The target is a PadR family transcriptional regulator from Archaea.

Target sequence: MPIERLKKKTREELLWPYLLKLLLIEPAYAYELRKKVNENFGWKPPLTTSYTVLYRLERKEYITGTWEKEKGRPRKYYQITDKGEDLLKEGRSYFKDLQEKLFEDLDQLI

Starting minibinder sequence: NELKEEFDELGQILVDVAEEIESGGKSKKVKSKSGIEYEFIAEDLEDLAKFVVYDAEDALSEEDYKDFMKDLEDLVAKSKSKKLKKILKKIKQ

Co-folded model of the target and the binder:
Amino acid sequence: MPIERLKKKTREELLWPYLLKLLLIEPAYAYELRKKVNENFGWKPPLTTSYTVLYRLERKEYITGTWEKEKGRPRKYYQITDKGEDLLKEGRSYFKDLQEKLFEDLDQLI
Amino acid sequence: NELKEEFDELGQILVDVAEEIESGGKSKKVKSKSGIEYEFIAEDLEDLAKFVVYDAEDALSEEDYKDFMKDLEDLVAKSKSKKLKKILKKIKQ
Repeated sequence: MPIERLKKKTREELLWPYLLKLLLIEPAYAYELRKKVNENFGWKPPLTTSYTVLYRLERKEYITGTWEKEKGRPRKYYQITDKGEDLLKEGRSYFKDLQEKLFEDLDQLI
Repeated sequence: NELKEEFDELGQILVDVAEEIESGGKSKKVKSKSGIEYEFIAEDLEDLAKFVVYDAEDALSEEDYKDFMKDLEDLVAKSKSKKLKKILKKIKQ
């Protein structure tokens, strides 16, 4: 039960680092990103969560979206911004510190 | 179908945002299934509609998409949003 909550808190409820990482690797269409999260990280984000996180990331200017024509239909194409890169670096620093403080010495103490 | 149900939820969010705008609001707060709260603003209504319709077309089977669009059109027809009705017509061409 605690471990399942941890997974939820670090996956569905913390989707933005996964999306920023994928967009740092390469720009992508919105419809591709759910599949890419599954392929690269082994879990499938809910559609509504994926959409709402992308919307907020764009509103906060961590990514930019443009409507691009693909096969005769407009599709939202995303790119990470410099601000989005900085946010991902901040997230990395936070998690590195947390890992060090919580777990680095675990084997020494048990 | 779980995927169609997810799109139906997005369709309801679209209508809720549109009705808030019609009532003179500038934004609508929505919680995702993960419990994270997001705010959709009036100027993004058309982009939200495009996402809902185009992503559904790409992701759903032809049969499920037809059912989704019928349900969405019924929701929009019952809504008080003249702006969303106009937007949906434009997207469908």

All structures and outcomes here are computed predictions, plausible but not confirmed by measurement.

Problem: The binder's Lys50, in helix 2, rests against target Trp67. What does methionine in place of Lys50 do?

Solution: Predicted binding is greatly improved, and this variant becomes the working design. Met50 also rests against Trp67, and its uncharged side chain probably suits the aromatic ring better.

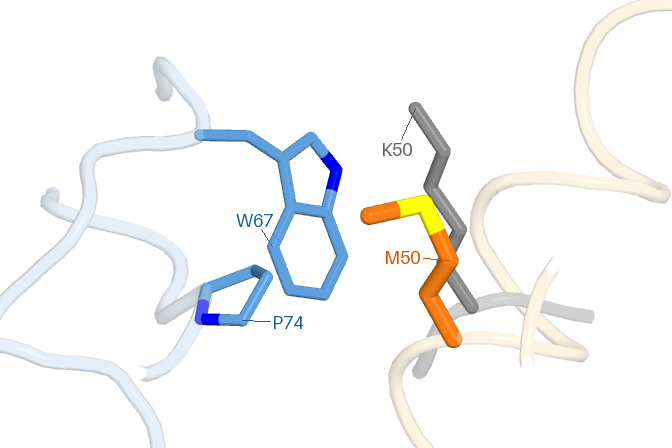
Methionine (orange) in place of Lys50 (gray), with target Trp67 and Pro74 (blue). Throughout, dashed lines are the polar contacts of just the one model drawn; a bond that most other predictions lack is treated as absent in the text.

Problem: Binder Glu6 and Lys33 touch target Leu47 and Thr48, while Glu57 and Asp58 pair with target arginines 73 and 75. What follows from methionine in place of Glu6, glutamate for Lys33, lysine for Glu57 and alanine for Asp58?

Solution: Predicted binding is greatly reduced. The arginine salt bridges vanish and Lys57 brings positive charge near target Arg73, a likely cost among these replacements.

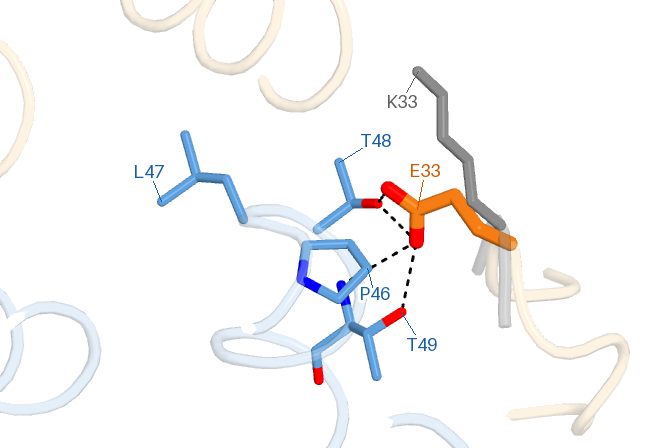
Glutamate in place of Lys33, with target Thr48 and Thr49.

Problem: Binder Lys82, in helix 4, has no lasting target contact. Does proline in its place matter?

Solution: Predicted binding is essentially unchanged, and lysine stays. The proline also lies away from the interface.

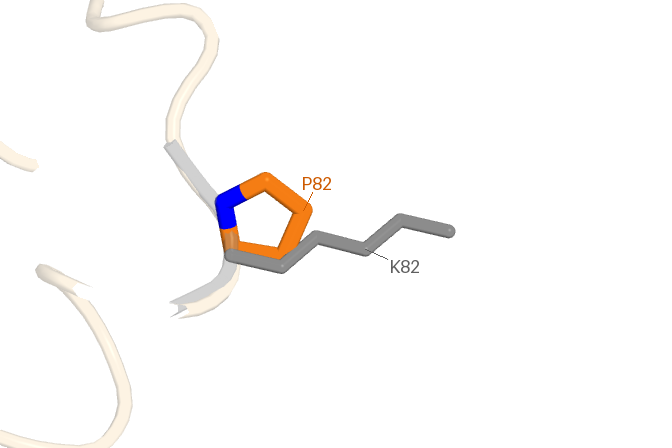
Proline in place of Lys82, with no target residue nearby.

Problem: Binder Glu37 grazes target Arg56, Asp47 bonds to target Tyr55, Trp67 and Lys76, and Glu57 and Asp58 pair with arginines. How about serine in place of Glu37, arginine for Asp47, glycine for Glu57 and serine for Asp58?

Solution: The variant is far inferior by the score. Arg47 only brushes target Glu58, and the three helix 2 positions lose their salt bridges. This basic patch probably favors acidic partners.

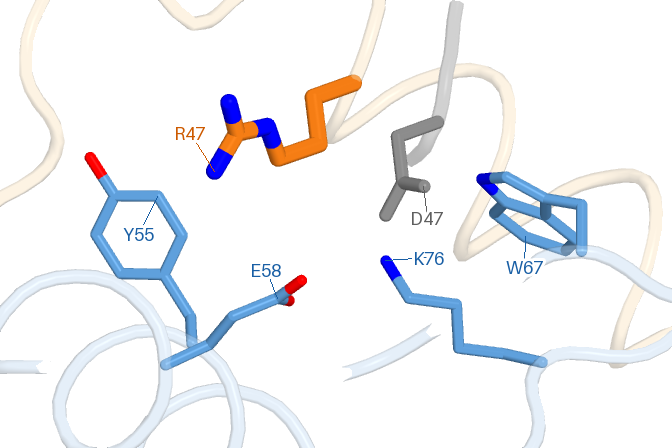
Arginine in place of Asp47, with target Tyr55, Glu58, Trp67 and Lys76.

Problem: Binder Phe51 nestles among target Ala30, Tyr51, Tyr55, Trp67, Lys76 and Tyr78. What comes of glycine in its place, with phenylalanine, leucine and glycine for the arginine-facing Glu37, Glu57 and Asp58?

Solution: Predicted binding is reduced. Gly51 offers only a backbone hydrogen bond to target Tyr51. Both the emptied pocket and the lost arginine salt bridges may contribute.

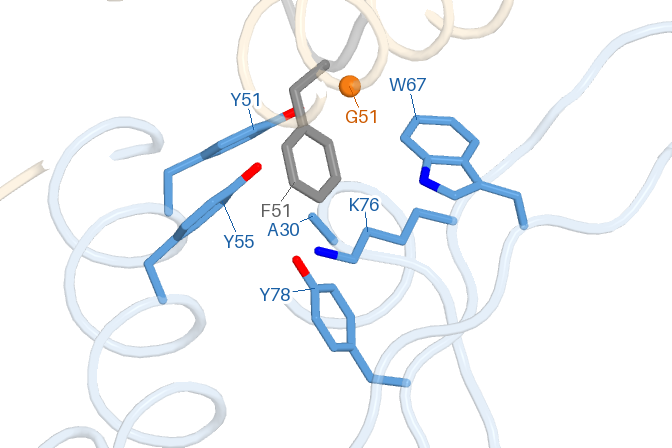
Glycine in place of Phe51, with target Tyr51, Tyr55, Trp67 and Tyr78.

Problem: Binder Ile13 grazes target Thr48, Leu48 meets target Tyr55, Met50 target Trp67, and Tyr54 target Arg73 and Pro74. What about alanine in place of Ile13, isoleucine for Leu48, aspartate for Met50 and phenylalanine for Tyr54?

Solution: Modelled binding is sharply reduced. Ile48 loses a backbone hydrogen bond, Phe54 leaves Arg73, and Asp50 sets a charge against Trp67, which may prefer a nonpolar partner at this position.

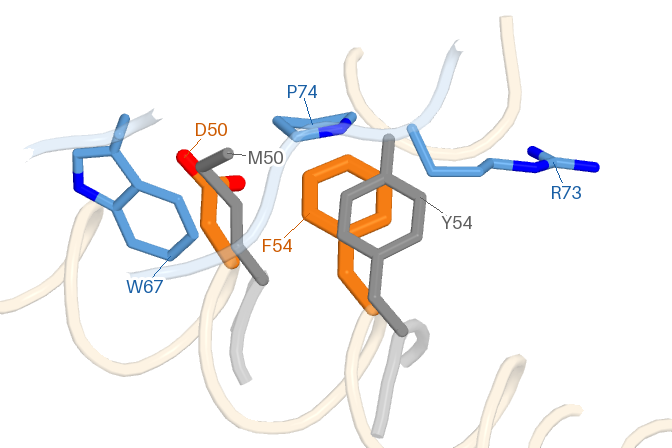
Phenylalanine in place of Tyr54 and aspartate in place of Met50, with target Trp67, Arg73 and Pro74.

Problem: Binder Phe7, Glu37 and Phe40 touch target Leu47, Arg56 and Tyr55 respectively, and Phe51 occupies the aromatic pocket. What happens with histidine in place of Phe7 and Phe40, asparagine for Glu37 and leucine for Phe51?

Solution: By the score, this variant is far inferior. It cannot be placed reliably on the target, so no contacts explain the result.

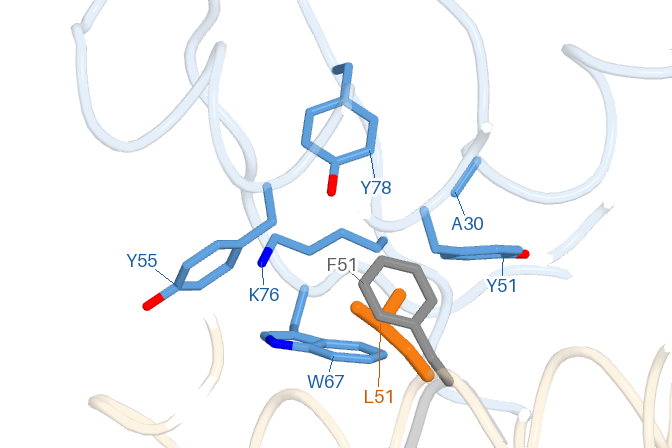
Leucine in place of Phe51, with target Tyr51, Tyr55, Trp67 and Tyr78.

Problem: Binder Ser32 hydrogen-bonds to target Thr49, and Asp55 bonds to target Arg34 and Tyr51. What results from alanine in place of Ser32, leucine for Asp55, glycine for the peripheral Glu37 and asparagine for the pocket's Phe51?

Solution: Predicted binding is greatly reduced. Ala32 loses contact, Leu55 cannot form the aspartate's bonds, and Asn51 touches just target Tyr51 and Trp67. The lost polar bonds may matter, though no replacement is isolated.

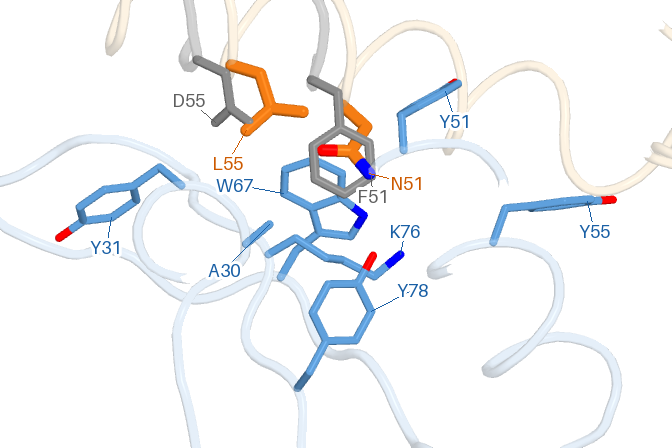
Asparagine in place of Phe51 and leucine in place of Asp55, with target Ala30, Tyr31, Tyr51 and Trp67.

Problem: Binder Glu22, in helix 1, makes no stable target contact. What does aspartate in its place do?

Solution: Computed binding is greatly reduced. Asp22 makes none either. Some hydrogen bonds to target Thr49 disappear elsewhere, but the contacts do not clearly explain so large a drop.

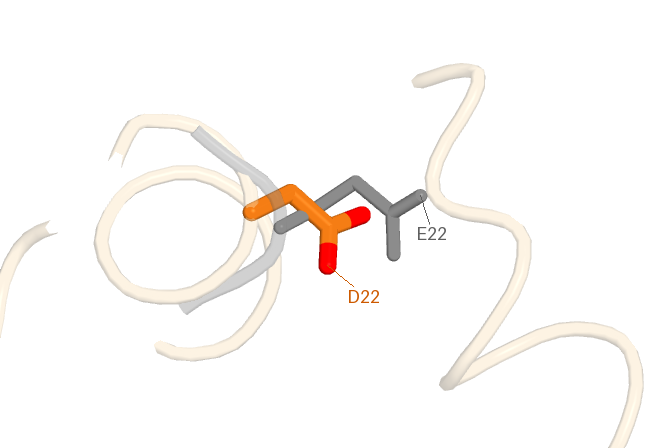
Aspartate in place of Glu22, with no target residue nearby.

Problem: Binder Asp8 lies off the interface, while Phe51 fills the aromatic pocket. How does a variant fare with glutamate in place of Asp8 and aspartate for Phe51?

Solution: It is superior by the score and becomes the working design. Asp51 touches target Tyr51 and Trp67 and hydrogen-bonds to target Tyr55. The pocket's hydroxyls may welcome a polar partner, although an indirect effect of Glu8 remains possible.

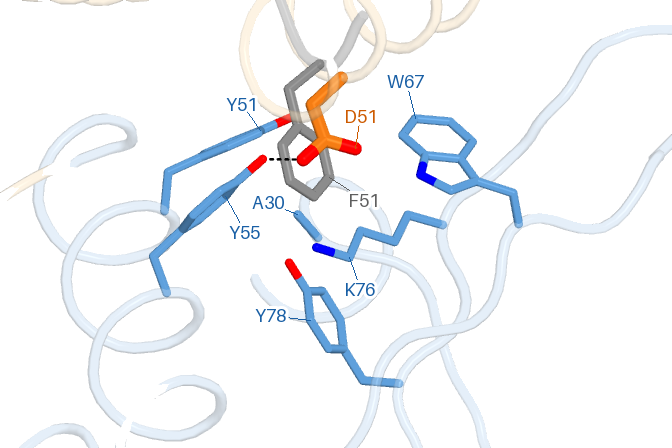
Aspartate in place of Phe51, with target Tyr51, Tyr55 and Trp67.

Problem: Binder Ile36, Tyr38 and Ile41 line the target helix from Thr52 to Arg59, and Asp55 hydrogen-bonds to target Tyr31 and Tyr51. What about phenylalanine in place of Ile36 and Tyr38, valine for Ile41 and glutamate for Asp55?

Solution: Predicted binding is much reduced. No dependable bound arrangement emerges, leaving the cause open. Phe38 does lack the hydroxyl that presumably bonds to target Arg59.

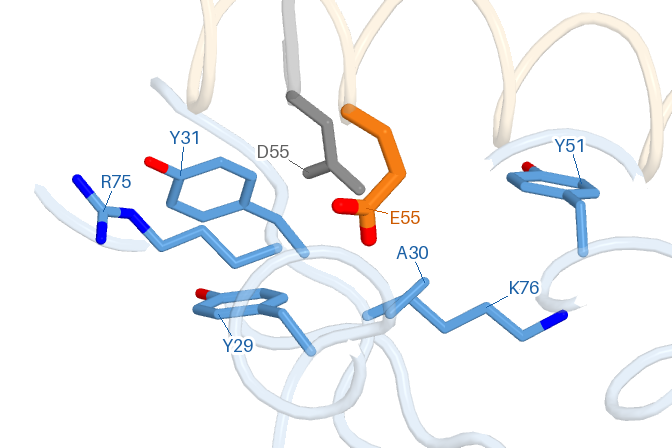
Glutamate in place of Asp55, with target Tyr29, Tyr31 and Tyr51.

Problem: Neither Gly11 nor Glu46 of the binder consistently touches the target. What follows from alanine in place of Gly11 and serine for Glu46?

Solution: The variant is inferior by the score. Neither new residue engages the target, so the contacts offer no explanation.

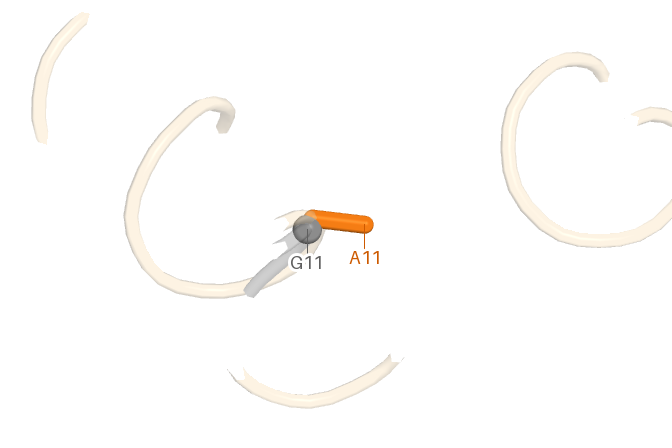
Alanine in place of Gly11, with no target residue nearby.

Problem: Binder Ser32 hydrogen-bonds to target Thr49, and Ala59 touches target Tyr31. What do glutamine in place of Ser32 and histidine for Ala59 bring?

Solution: Predicted binding is about unchanged, and neither is kept. Gln32 shifts to target Thr48 while His59 stays on Tyr31. Gains and losses across the interface may cancel.

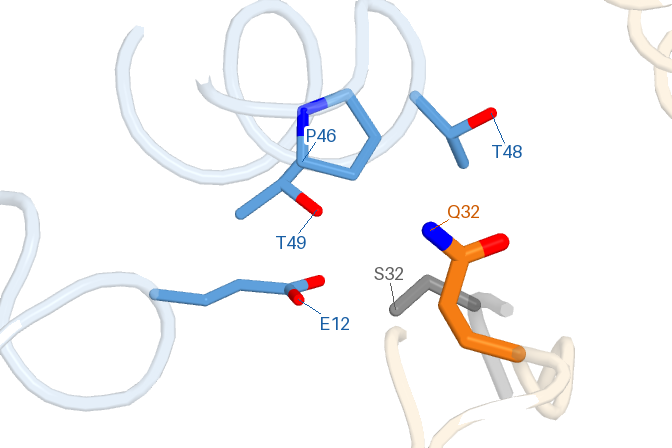
Glutamine in place of Ser32, with the earlier binder overlaid on the new pose, near target Thr48 and Thr49.

Problem: Binder Lys78, in helix 3, sits off the interface. What does alanine in its place do?

Solution: Modelled binding is essentially unchanged, so the working design stands. Ala78 likewise has no lasting target partner.

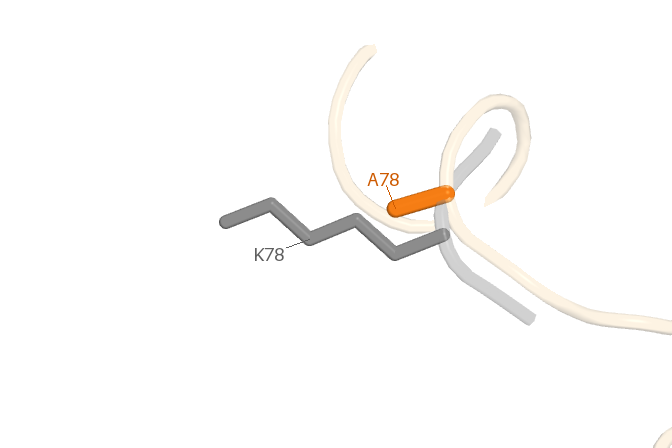
Alanine in place of Lys78, with no target residue nearby.

Problem: Binder Ile36 touches target Glu13, Thr52 and Val53, while Glu39, Tyr54 and Ala59 meet target Arg59, Pro74 and Tyr31 respectively. What comes of glutamine in place of Ile36, leucine for Glu39 and Ala59, and phenylalanine for Tyr54?

Solution: Predicted binding is reduced. Gln36 moves to target Glu12 and the Leu39 backbone bonds to target Thr52, while the other two keep their partners. Losing the isoleucine's nonpolar packing is one plausible cause.

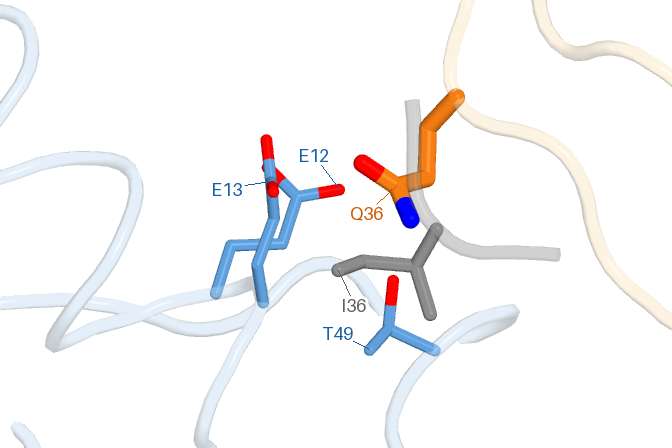
Glutamine in place of Ile36, with the earlier binder overlaid on the new pose, near target Glu12, Glu13 and Thr49.

Problem: Binder Leu10 lies against target Leu47, Thr48 and Tyr51, and Glu57 pairs with target Arg73. How about phenylalanine in place of Leu10 and leucine for Glu57?

Solution: By the score, the variant is inferior. Phe10 loses touch with Leu47, and Leu57 meets Arg73 without a salt bridge. Either loss could be responsible.

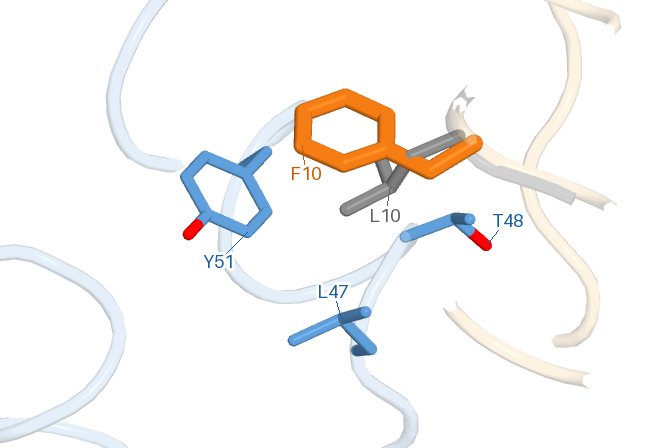
Phenylalanine in place of Leu10, with target Leu47, Thr48 and Tyr51.

Problem: Binder Phe7 touches target Tyr31 and Leu47, Asp47 and Leu48 meet target Tyr55, and Tyr54 meets target Arg73 and Pro74. What happens with tyrosine in place of Phe7, glutamate for Asp47, lysine for Leu48 and methionine for Tyr54?

Solution: Predicted binding is greatly reduced. Glu47 approaches target Glu58 and Lys48 approaches target Lys76, suggesting repulsion between like charges. Tyr7 and Met54 also lose some packing.

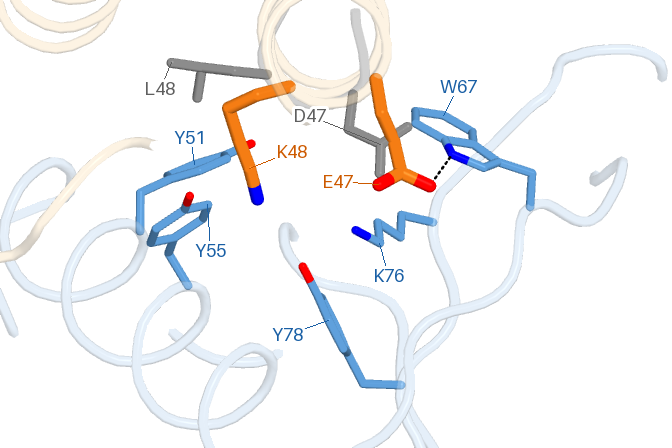
Glutamate in place of Asp47 and lysine in place of Leu48, with target Tyr55, Trp67 and Lys76.

Problem: Binder Ser34, in a loop, hydrogen-bonds to target Thr49, and Asp44 touches target Tyr55. What results from glutamine in place of Ser34 and glutamate for Asp44?

Solution: Computed binding is reduced. Glu44 gains a salt bridge with target Arg59, but Gln34 leaves Thr49 for target Lys8 and Pro46. The short serine probably fits this spot better.

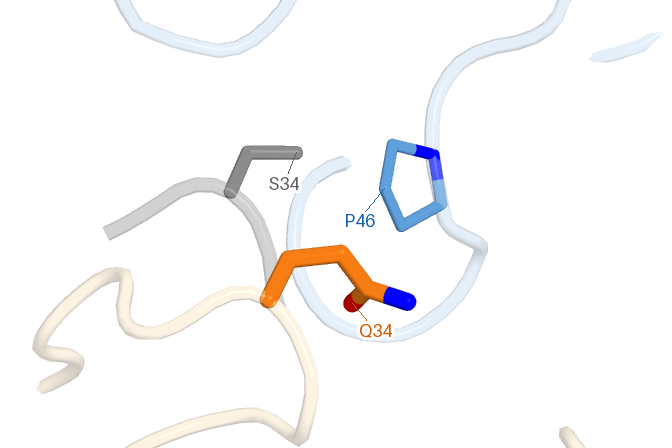
Glutamine in place of Ser34, with the earlier binder overlaid on the new pose, near target Pro46.

Problem: Binder Asp51 hydrogen-bonds to target Tyr55, while Gly11, Gly25 and Lys78 lie off the interface. What about asparagine in place of Asp51 and alanine at those three positions?

Solution: Predicted binding is improved, and all four replacements enter the working design. Asn51 keeps the aspartate's contacts, touches target Lys76 and hydrogen-bonds to target Tyr78. An amide both donates and accepts hydrogen bonds, which may suit this pocket. However, the alanines may contribute, and the earlier variant with Asn51 and Leu55 suggests that context matters.

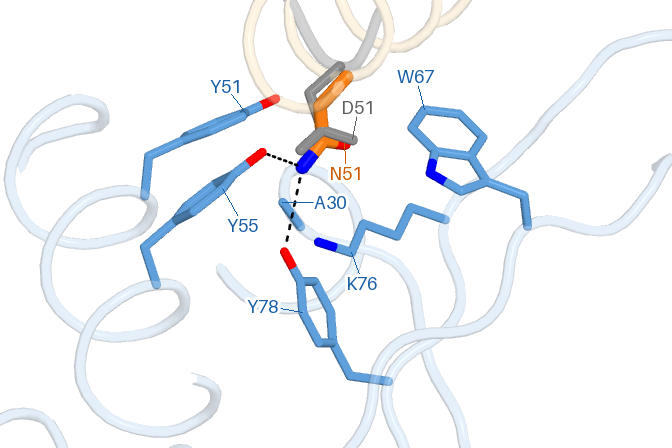
Asparagine in place of Asp51, with target Tyr55, Lys76 and Tyr78.

This last variant is the best overall and far superior to the start by the score. It carries glutamate in place of Asp8, methionine for Lys50, asparagine for Phe51, and alanine for Gly11, Gly25 and Lys78.

Final sequence: NELKEEFEELAQILVDVAEEIESGAKSKKVKSKSGIEYEFIAEDLEDLAMNVVYDAEDALSEEDYKDFMKDLEDLVAASKSKKLKKILKKIKQ

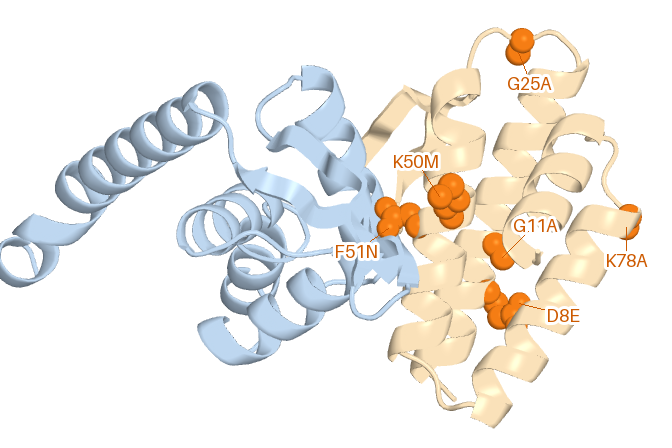
The final complex, with the target pale blue, the binder pale orange and side chains that differ from the start as orange spheres.

The predictions favor a binder whose helix 2 answers the target's aromatic and basic residues. That means methionine at 50 against target Trp67, the only improvement traced to a single replacement, and a small hydrogen-bonding side chain at 51 among the target tyrosines. They also favor acids at binder positions 47, 57 and 58, facing target Lys76, Arg73 and Arg75, and aspartate at 55 beside target Tyr31 and Tyr51.

Elsewhere, the favored design keeps serines at 32 and 34 for target Thr49, nonpolar residues at 7 and 10 for target Leu47, isoleucine at 36 for target Thr52 and Val53, and aromatic rings at 38 and 40 for target Tyr55. The predictions disfavor removing the acids, bringing like charges together, emptying the pocket or lengthening Ser34, though these lessons come from replacements made in combination.